Swapping side chains on a minibinder for UPF0147 protein 2C9_orf22

The starting design is a 70-residue minibinder that lays its first two helices, and the loop between them, against a mostly helical face of its target, the archaeal UPF0147 protein 2C9_orf22.

Target: MSAENLENIRQAVAILQTLANDNVIPRNVRRSIKSVIDTLNDGSLTPAVRAANAIAALEEIAQDPNVPSYARVTLWNAFSYLERIREA

Starting design: SPISLRSRRLIERMIQLMVEQGDDFDDELIDLMVEQFSVALGNDPDDVRELIKEAIEIVEREFRRRKRRQ

Computed backbone of the complex, before any changes:
């Protein structure tokens, strides 16, 4: 497991944690974000599998019209770190 | 050199979704996008800003074209 992949996961988790703690975001959305964080921290999965599962979930969350614009941008930011793993 | 094709497609897809959701691309939102994505992609903020503004123009124009054809 490359240090680069782990660093990208750490960056994505850090970004997502800020959203999970943001009370402006609806509670059901925050719960979904916490589930993505759990996936990214699942040591039984390879980084590539973690990233693929997280990306799919984040795309679904980003399509929710109840997500504010700034949060949607921030979700895509976390997504961008995970895409680096898929490119490997 | 400039932003990778994969990064361009990621930004374009984000902007397509935002246009479909009716998001307003004011200066604050664009500044946030530039700030976050220049760090995430490792690219010059000026290049990222140019890409984002270009993508917004293209996506919004295409969205309006589809509405008129209905």
């Amino acid at each position: 497991m490359s240090a680069e992949n782990l660093e990208n996961i750490r960056q994505a988790v850090a970004i997502l944690q800020t959203l999970a703690n943001d009370n402006v975001i609806p509670r059901n959305v925050r719960r979904s974000i916490k589930s993505v964080i759990d996936t990214l921290n699942d040591g039984s999965l390879t980084p590539a599998v973690r990233a693929a599962n997280a990306i799919a979930a984040l795309e679904e969350i980003a399509q929710d019209p109840n997500v504010p614009s700034y949060a949607r941008v921030t979700l895509w930011n976390a997504f961008s770190y995970l895409e680096r793993i898929r490119e490997a | 050199s400039p932003i990778s094709l994969r990064s361009r497609r990621l930004i374009e897809r984000m902007i397509q979704l935002m246009v479909e959701q009716g998001d307003d691309f004011d200066d604050e939102l664009i500044d946030l996008m530039v700030e976050q994505f220049s760090v995430a992609l490792g690219n010059d903020p000026d290049d990222v800003r140019e890409l984002i503004k270009e993508a917004i123009e293209i996506v919004e124009r295409e969205f309006r074209r589809r509405k008129r054809r209905q």

The binder's L10, R13, M14 and L17 in helix 1 join F37 in helix 2 around target W76, while its M18, L29, L32 and M33 gather around target V73. Binder R6, R13 and D23 form salt bridges with target E83, E59 and R72, respectively.

Each candidate makes one or more swaps in the template, the best binder design so far. Every gain, loss or tie, like every structure, is a computed estimate rather than a measurement.

Q: Would the M33R candidate bind the target more weakly than the template, or more strongly?

A: Much more weakly, by prediction. Binder M33 rests against target V73, and with arginine there, no reliable bound arrangement emerges. The likely cost is a charge placed in a nonpolar patch.

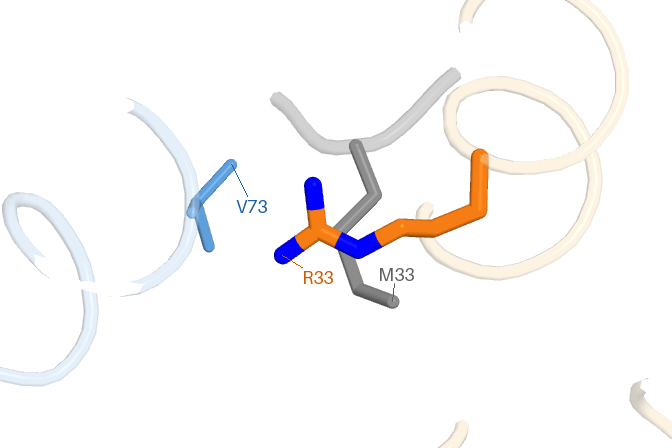
M33R beside target V73, with the old side chain gray, the new one orange and the target blue. Only one of the repeated predictions is pictured each time, with dashes for its possible hydrogen bonds; the discussion ignores those that don't recur across predictions.

Q: Is L29S predicted to strengthen or weaken binding?

A: It is predicted to weaken it greatly. Binder L29 covers target S69 and V73, whereas the serine version cannot be placed with confidence. A small polar side chain probably leaves that surface poorly covered.

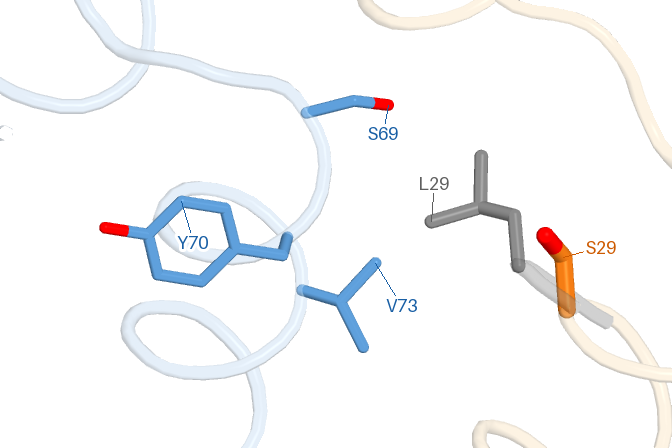
L29S with target S69, Y70 and V73.

Q: Rate L29R: helps, hurts, or neutral?

A: It hurts predicted binding badly. The leucine contacts with target S69 and V73 again give way to an uncertain complex. Arginine has the bulk serine lacks, so size alone seems insufficient.

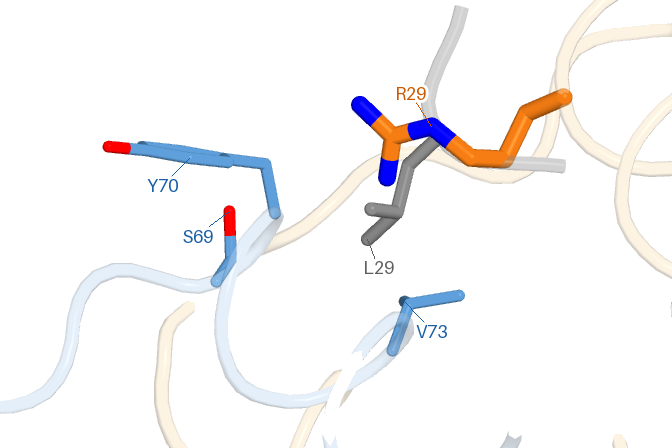
L29R with target S69, Y70 and V73.

Q: Would R6M/L32G/F37W bind more weakly than the template, or more strongly?

A: More weakly, as modelled. Binder M6 gives up the salt bridge to target E83, and G32 only grazes target V73, where leucine meets both Y70 and V73. Binder W37 stays against target W76 and hydrogen-bonds to the V73 backbone, while helix 1 gains some contacts and loses others. The losses may outweigh the gains, but no swap is isolated.

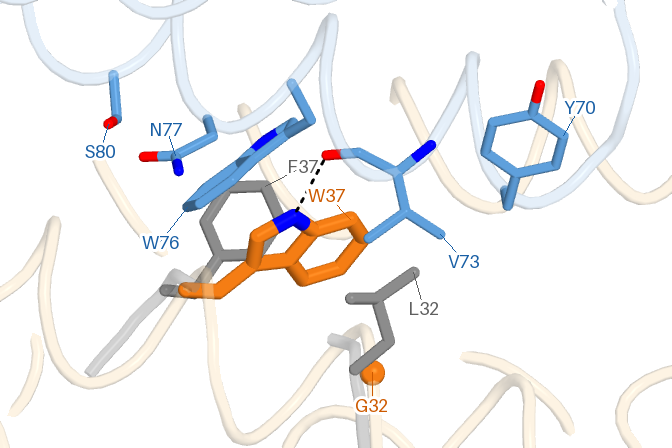
F37W and L32G with target Y70, V73, W76, N77 and S80.

Q: Is Q21D predicted to strengthen or weaken binding?

A: It is predicted to weaken it sharply. Binder Q21, in helix 1, hydrogen-bonds to the backbone of target Q63. Aspartate trades that bond for a salt bridge with target R72, and binder L17 loses contact with target A62 and R72. The longer glutamine, which can donate a hydrogen bond, apparently offers more than an added charge pair.

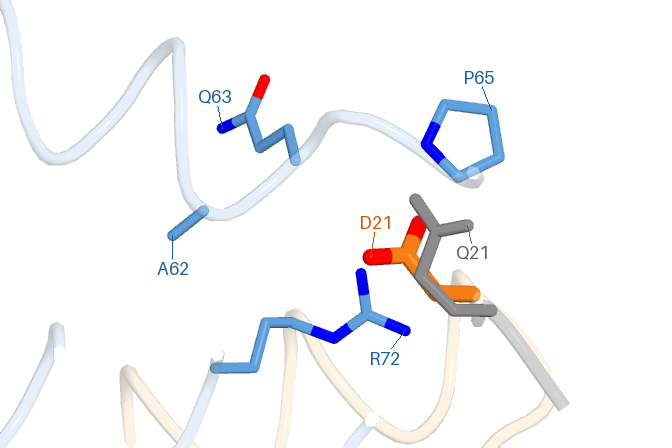
Q21D with target A62, Q63, P65 and R72.

Q: Rate D23N/Q36S/F37Y: helps, hurts, or neutral?

A: It hurts predicted binding considerably. In the binder's loop, N23 keeps the hydrogen bond to target S69 but lacks the charge to pair with R72. Binder S36 loses glutamine's hydrogen bonds to target T74 and N77, and binder Y37 exchanges target N77 for S80 while staying on W76. Any of these changes could contribute.

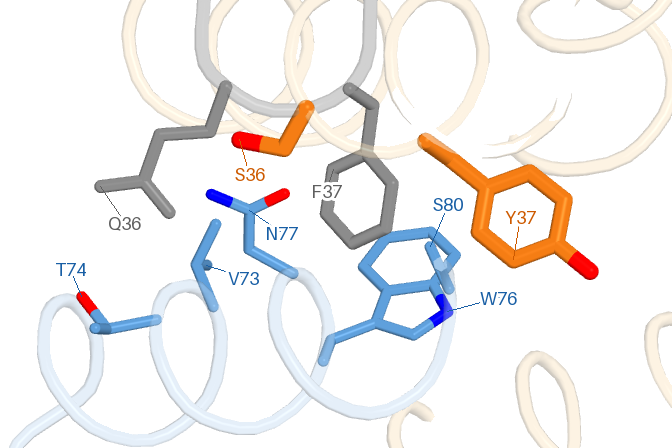
Q36S and F37Y with target V73, T74, W76, N77 and S80.

Q: Would L10F/E28D/Q36L bind more weakly than the template, or more strongly?

A: Much more strongly, by prediction, and this candidate becomes the template. Binder F10 meets target W76, F79, S80 and E83 just as leucine does, though its ring may fit the aromatic neighbors better. Binder L36 still lies against target N77 without glutamine's hydrogen bonds, so those appear dispensable here. Binder position 28 has no lasting target contact before or after. Elsewhere, binder Q21 gains contact with target Q63, while binder L17 loses target A62, Q63 and R72. The credit belongs to the three swaps as a set.

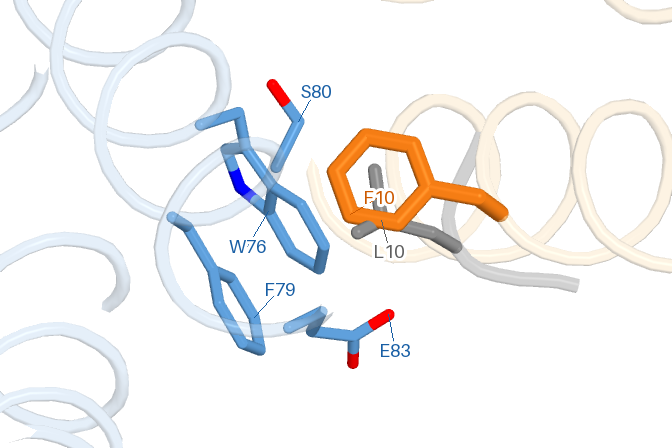
L10F with target W76, F79, S80 and E83.

Q: Is D23G/L29F/L36Y predicted to strengthen or weaken binding?

A: It is predicted to weaken it greatly, leaving no dependable complex to inspect. Glycine cannot supply binder D23's side-chain links to target S69 and R72, and the new rings may crowd the places where the leucines meet target V73 and N77.

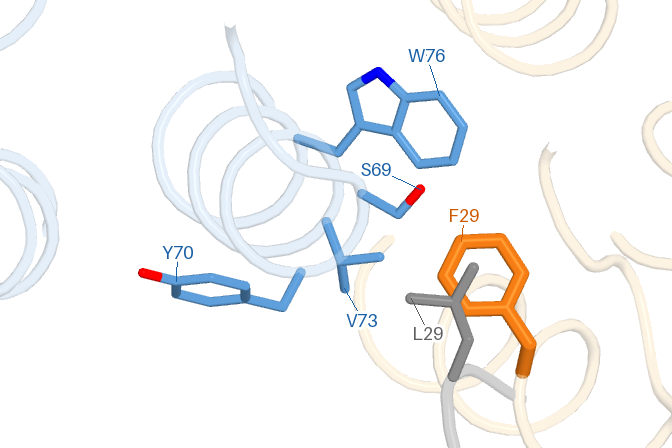
L29F with target S69, Y70, V73 and W76.

Q: Rate M14F/M18Y/A40N: helps, hurts, or neutral?

A: It hurts predicted binding severely, and the binder's placement becomes uncertain. In the template, M14 touches target W76, M18 touches target V73, and A40 in helix 2 sits against target Y81. Rigid rings may fit less well than flexible methionines, or asparagine may need more room than alanine has.

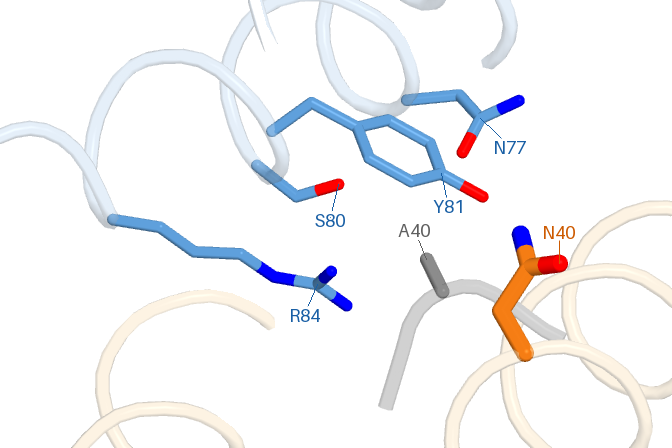
A40N, overlaid on the template's pose, with target N77, S80, Y81 and R84.

Q: Would R6E/R13E/D23P bind more weakly than the template, or more strongly?

A: Far more weakly, as computed, with no trustworthy position on the target. R6E could relieve repulsion from target R86, but R13E puts an acid where arginine pairs with target E59, and D23P removes the side chain that holds target S69 and R72. Losing those pairings plausibly dominates.

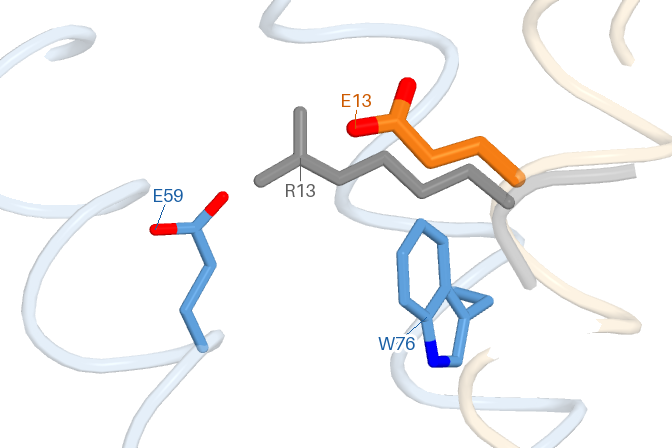
R13E, overlaid on the template's pose, with target E59 and W76.

Q: Is L29E predicted to strengthen or weaken binding?

A: It is predicted to weaken it drastically. With glutamate replacing the leucine against target S69 and V73, the binder has no well-defined seat. Both charges fare poorly here, which suggests a need for nonpolar surface.

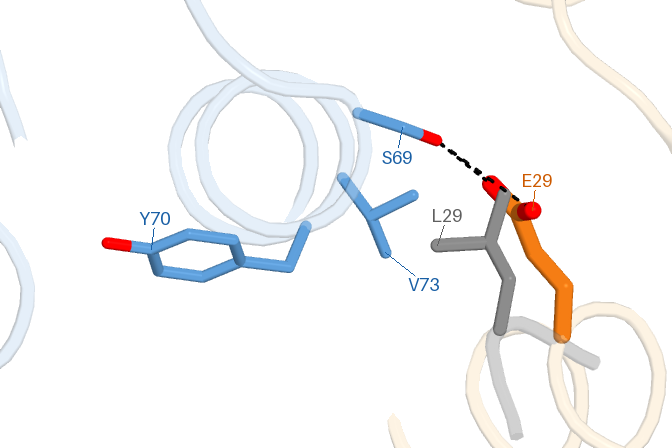
L29E with target S69, Y70 and V73.

Q: Rate M14Y/L29N/V39W: helps, hurts, or neutral?

A: It hurts predicted binding heavily, and the new contacts cannot be read reliably. The swaps add bulk beside target W76, polarity beside target V73, and a large ring where binder V39 only brushes target Y81. L29N is a reasonable suspect given the other polar swaps there, but it is not tested alone.

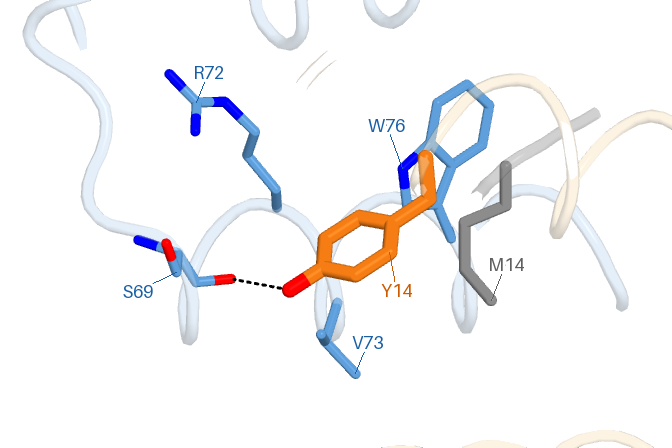
M14Y with target S69, R72, V73 and W76.

Q: Would L17Q bind more weakly than the template, or more strongly?

A: More strongly, by prediction, so the swap joins the template. Before it, binder L17 touches only target W76. Glutamine keeps that contact, adds a hydrogen bond to W76 and reaches target A62 and Q63, while binder M18 picks up target R72. A polar group probably pays here because it finds a partner.

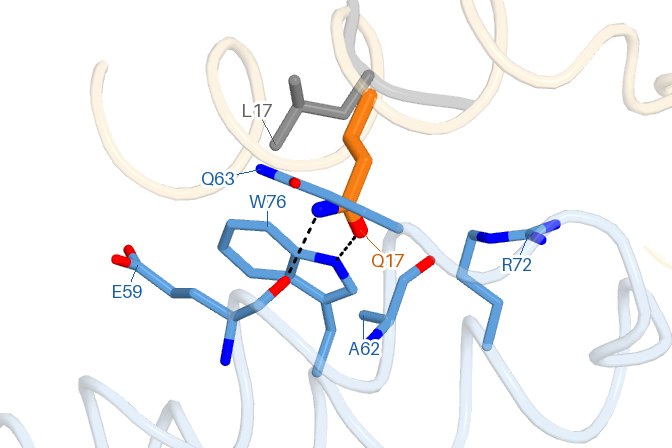
L17Q with target E59, A62, Q63, R72 and W76.

Q: Is L29I/L41F/K53L predicted to strengthen or weaken binding?

A: Neither; predicted binding stays about the same, and the template is unchanged. Binder I29 keeps target S69 and exchanges V73 for Y70. Binder F41 only skims target S80 and R84, and position 53 in the binder's third helix makes no consistent contact either way. Isoleucine seems tolerated because it preserves leucine's size and nonpolar character.

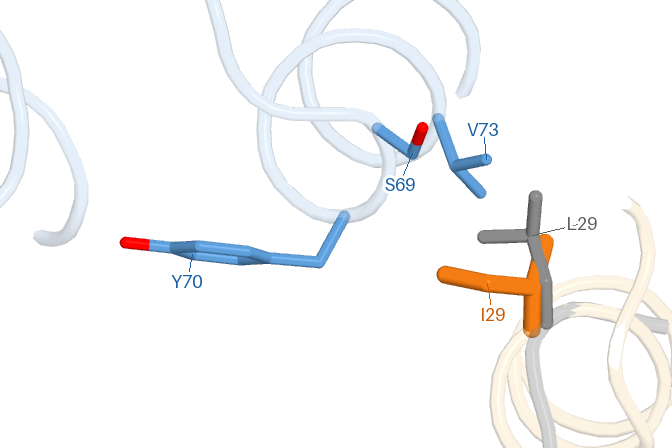
L29I with target S69, Y70 and V73.

Q: Rate F10Y/L29F/L36N: helps, hurts, or neutral?

A: It hurts predicted binding greatly, and how the binder sits is left in doubt. In the template, F10 lies among target W76, F79, S80 and E83, L29 covers target S69 and V73, and L36 meets target N77. Tyrosine's added hydroxyl may lack room, and asparagine gives up leucine's nonpolar surface. Both candidates carrying L29F fare badly, which hints that a ring is too bulky there, though other swaps accompany it each time.

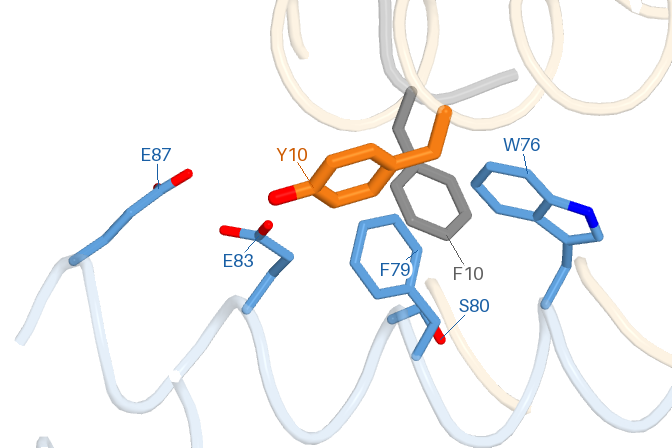
F10Y with target W76, F79, S80, E83 and E87.

Q: Would M33I bind more weakly than the template, or more strongly?

A: Probably neither; predicted binding is roughly equal, so the template keeps M33. Both side chains lean on target V73. Set beside M33R, this suggests that being nonpolar matters more here than exact shape.

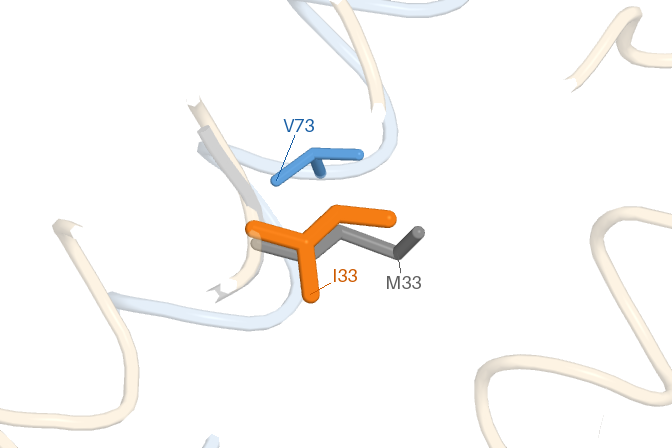
M33I with target V73.

The best design overall carries L10F/L17Q/E28D/Q36L. It is predicted to bind far better than the starting design, with a confidently modelled interface.

Final design: SPISLRSRRFIERMIQQMVEQGDDFDDDLIDLMVELFSVALGNDPDDVRELIKEAIEIVEREFRRRKRRQ

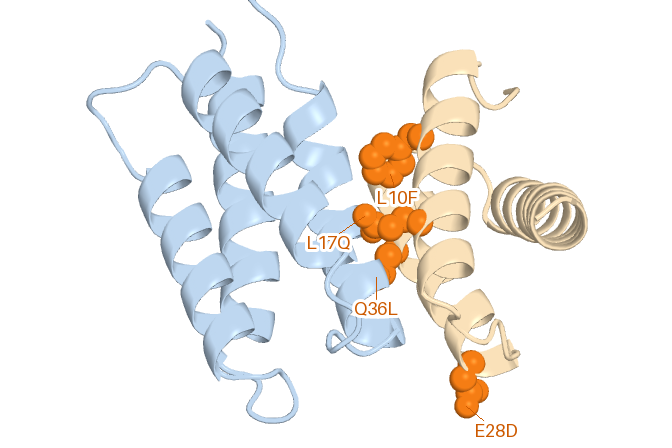
The whole final complex, with the target pale blue, the binder pale orange and the side chains that differ from the start as orange spheres.

The predictions favor a binder that covers target W76 and V73 with mostly nonpolar side chains. Around W76, that means binder F10, M14 and F37, with Q17 supplying a hydrogen bond. Around V73, it means binder M18 and L32, leucine or isoleucine at 29, and methionine or isoleucine at 33. Binder L36 and A40 extend the cover to target N77 and Y81, although binder F10 and L36 are supported only together with D28.

At the edges, the predictions favor keeping binder R13 for target E59, binder Q21 for the backbone of target Q63, and binder D23 for target S69 and R72. On the binder, they argue against charged or small polar residues at 29, arginine at 33 and aspartate at 21. Rings at 14 or 29 and loss of the acid at 23 also look unfavorable, though that evidence comes only from combined swaps.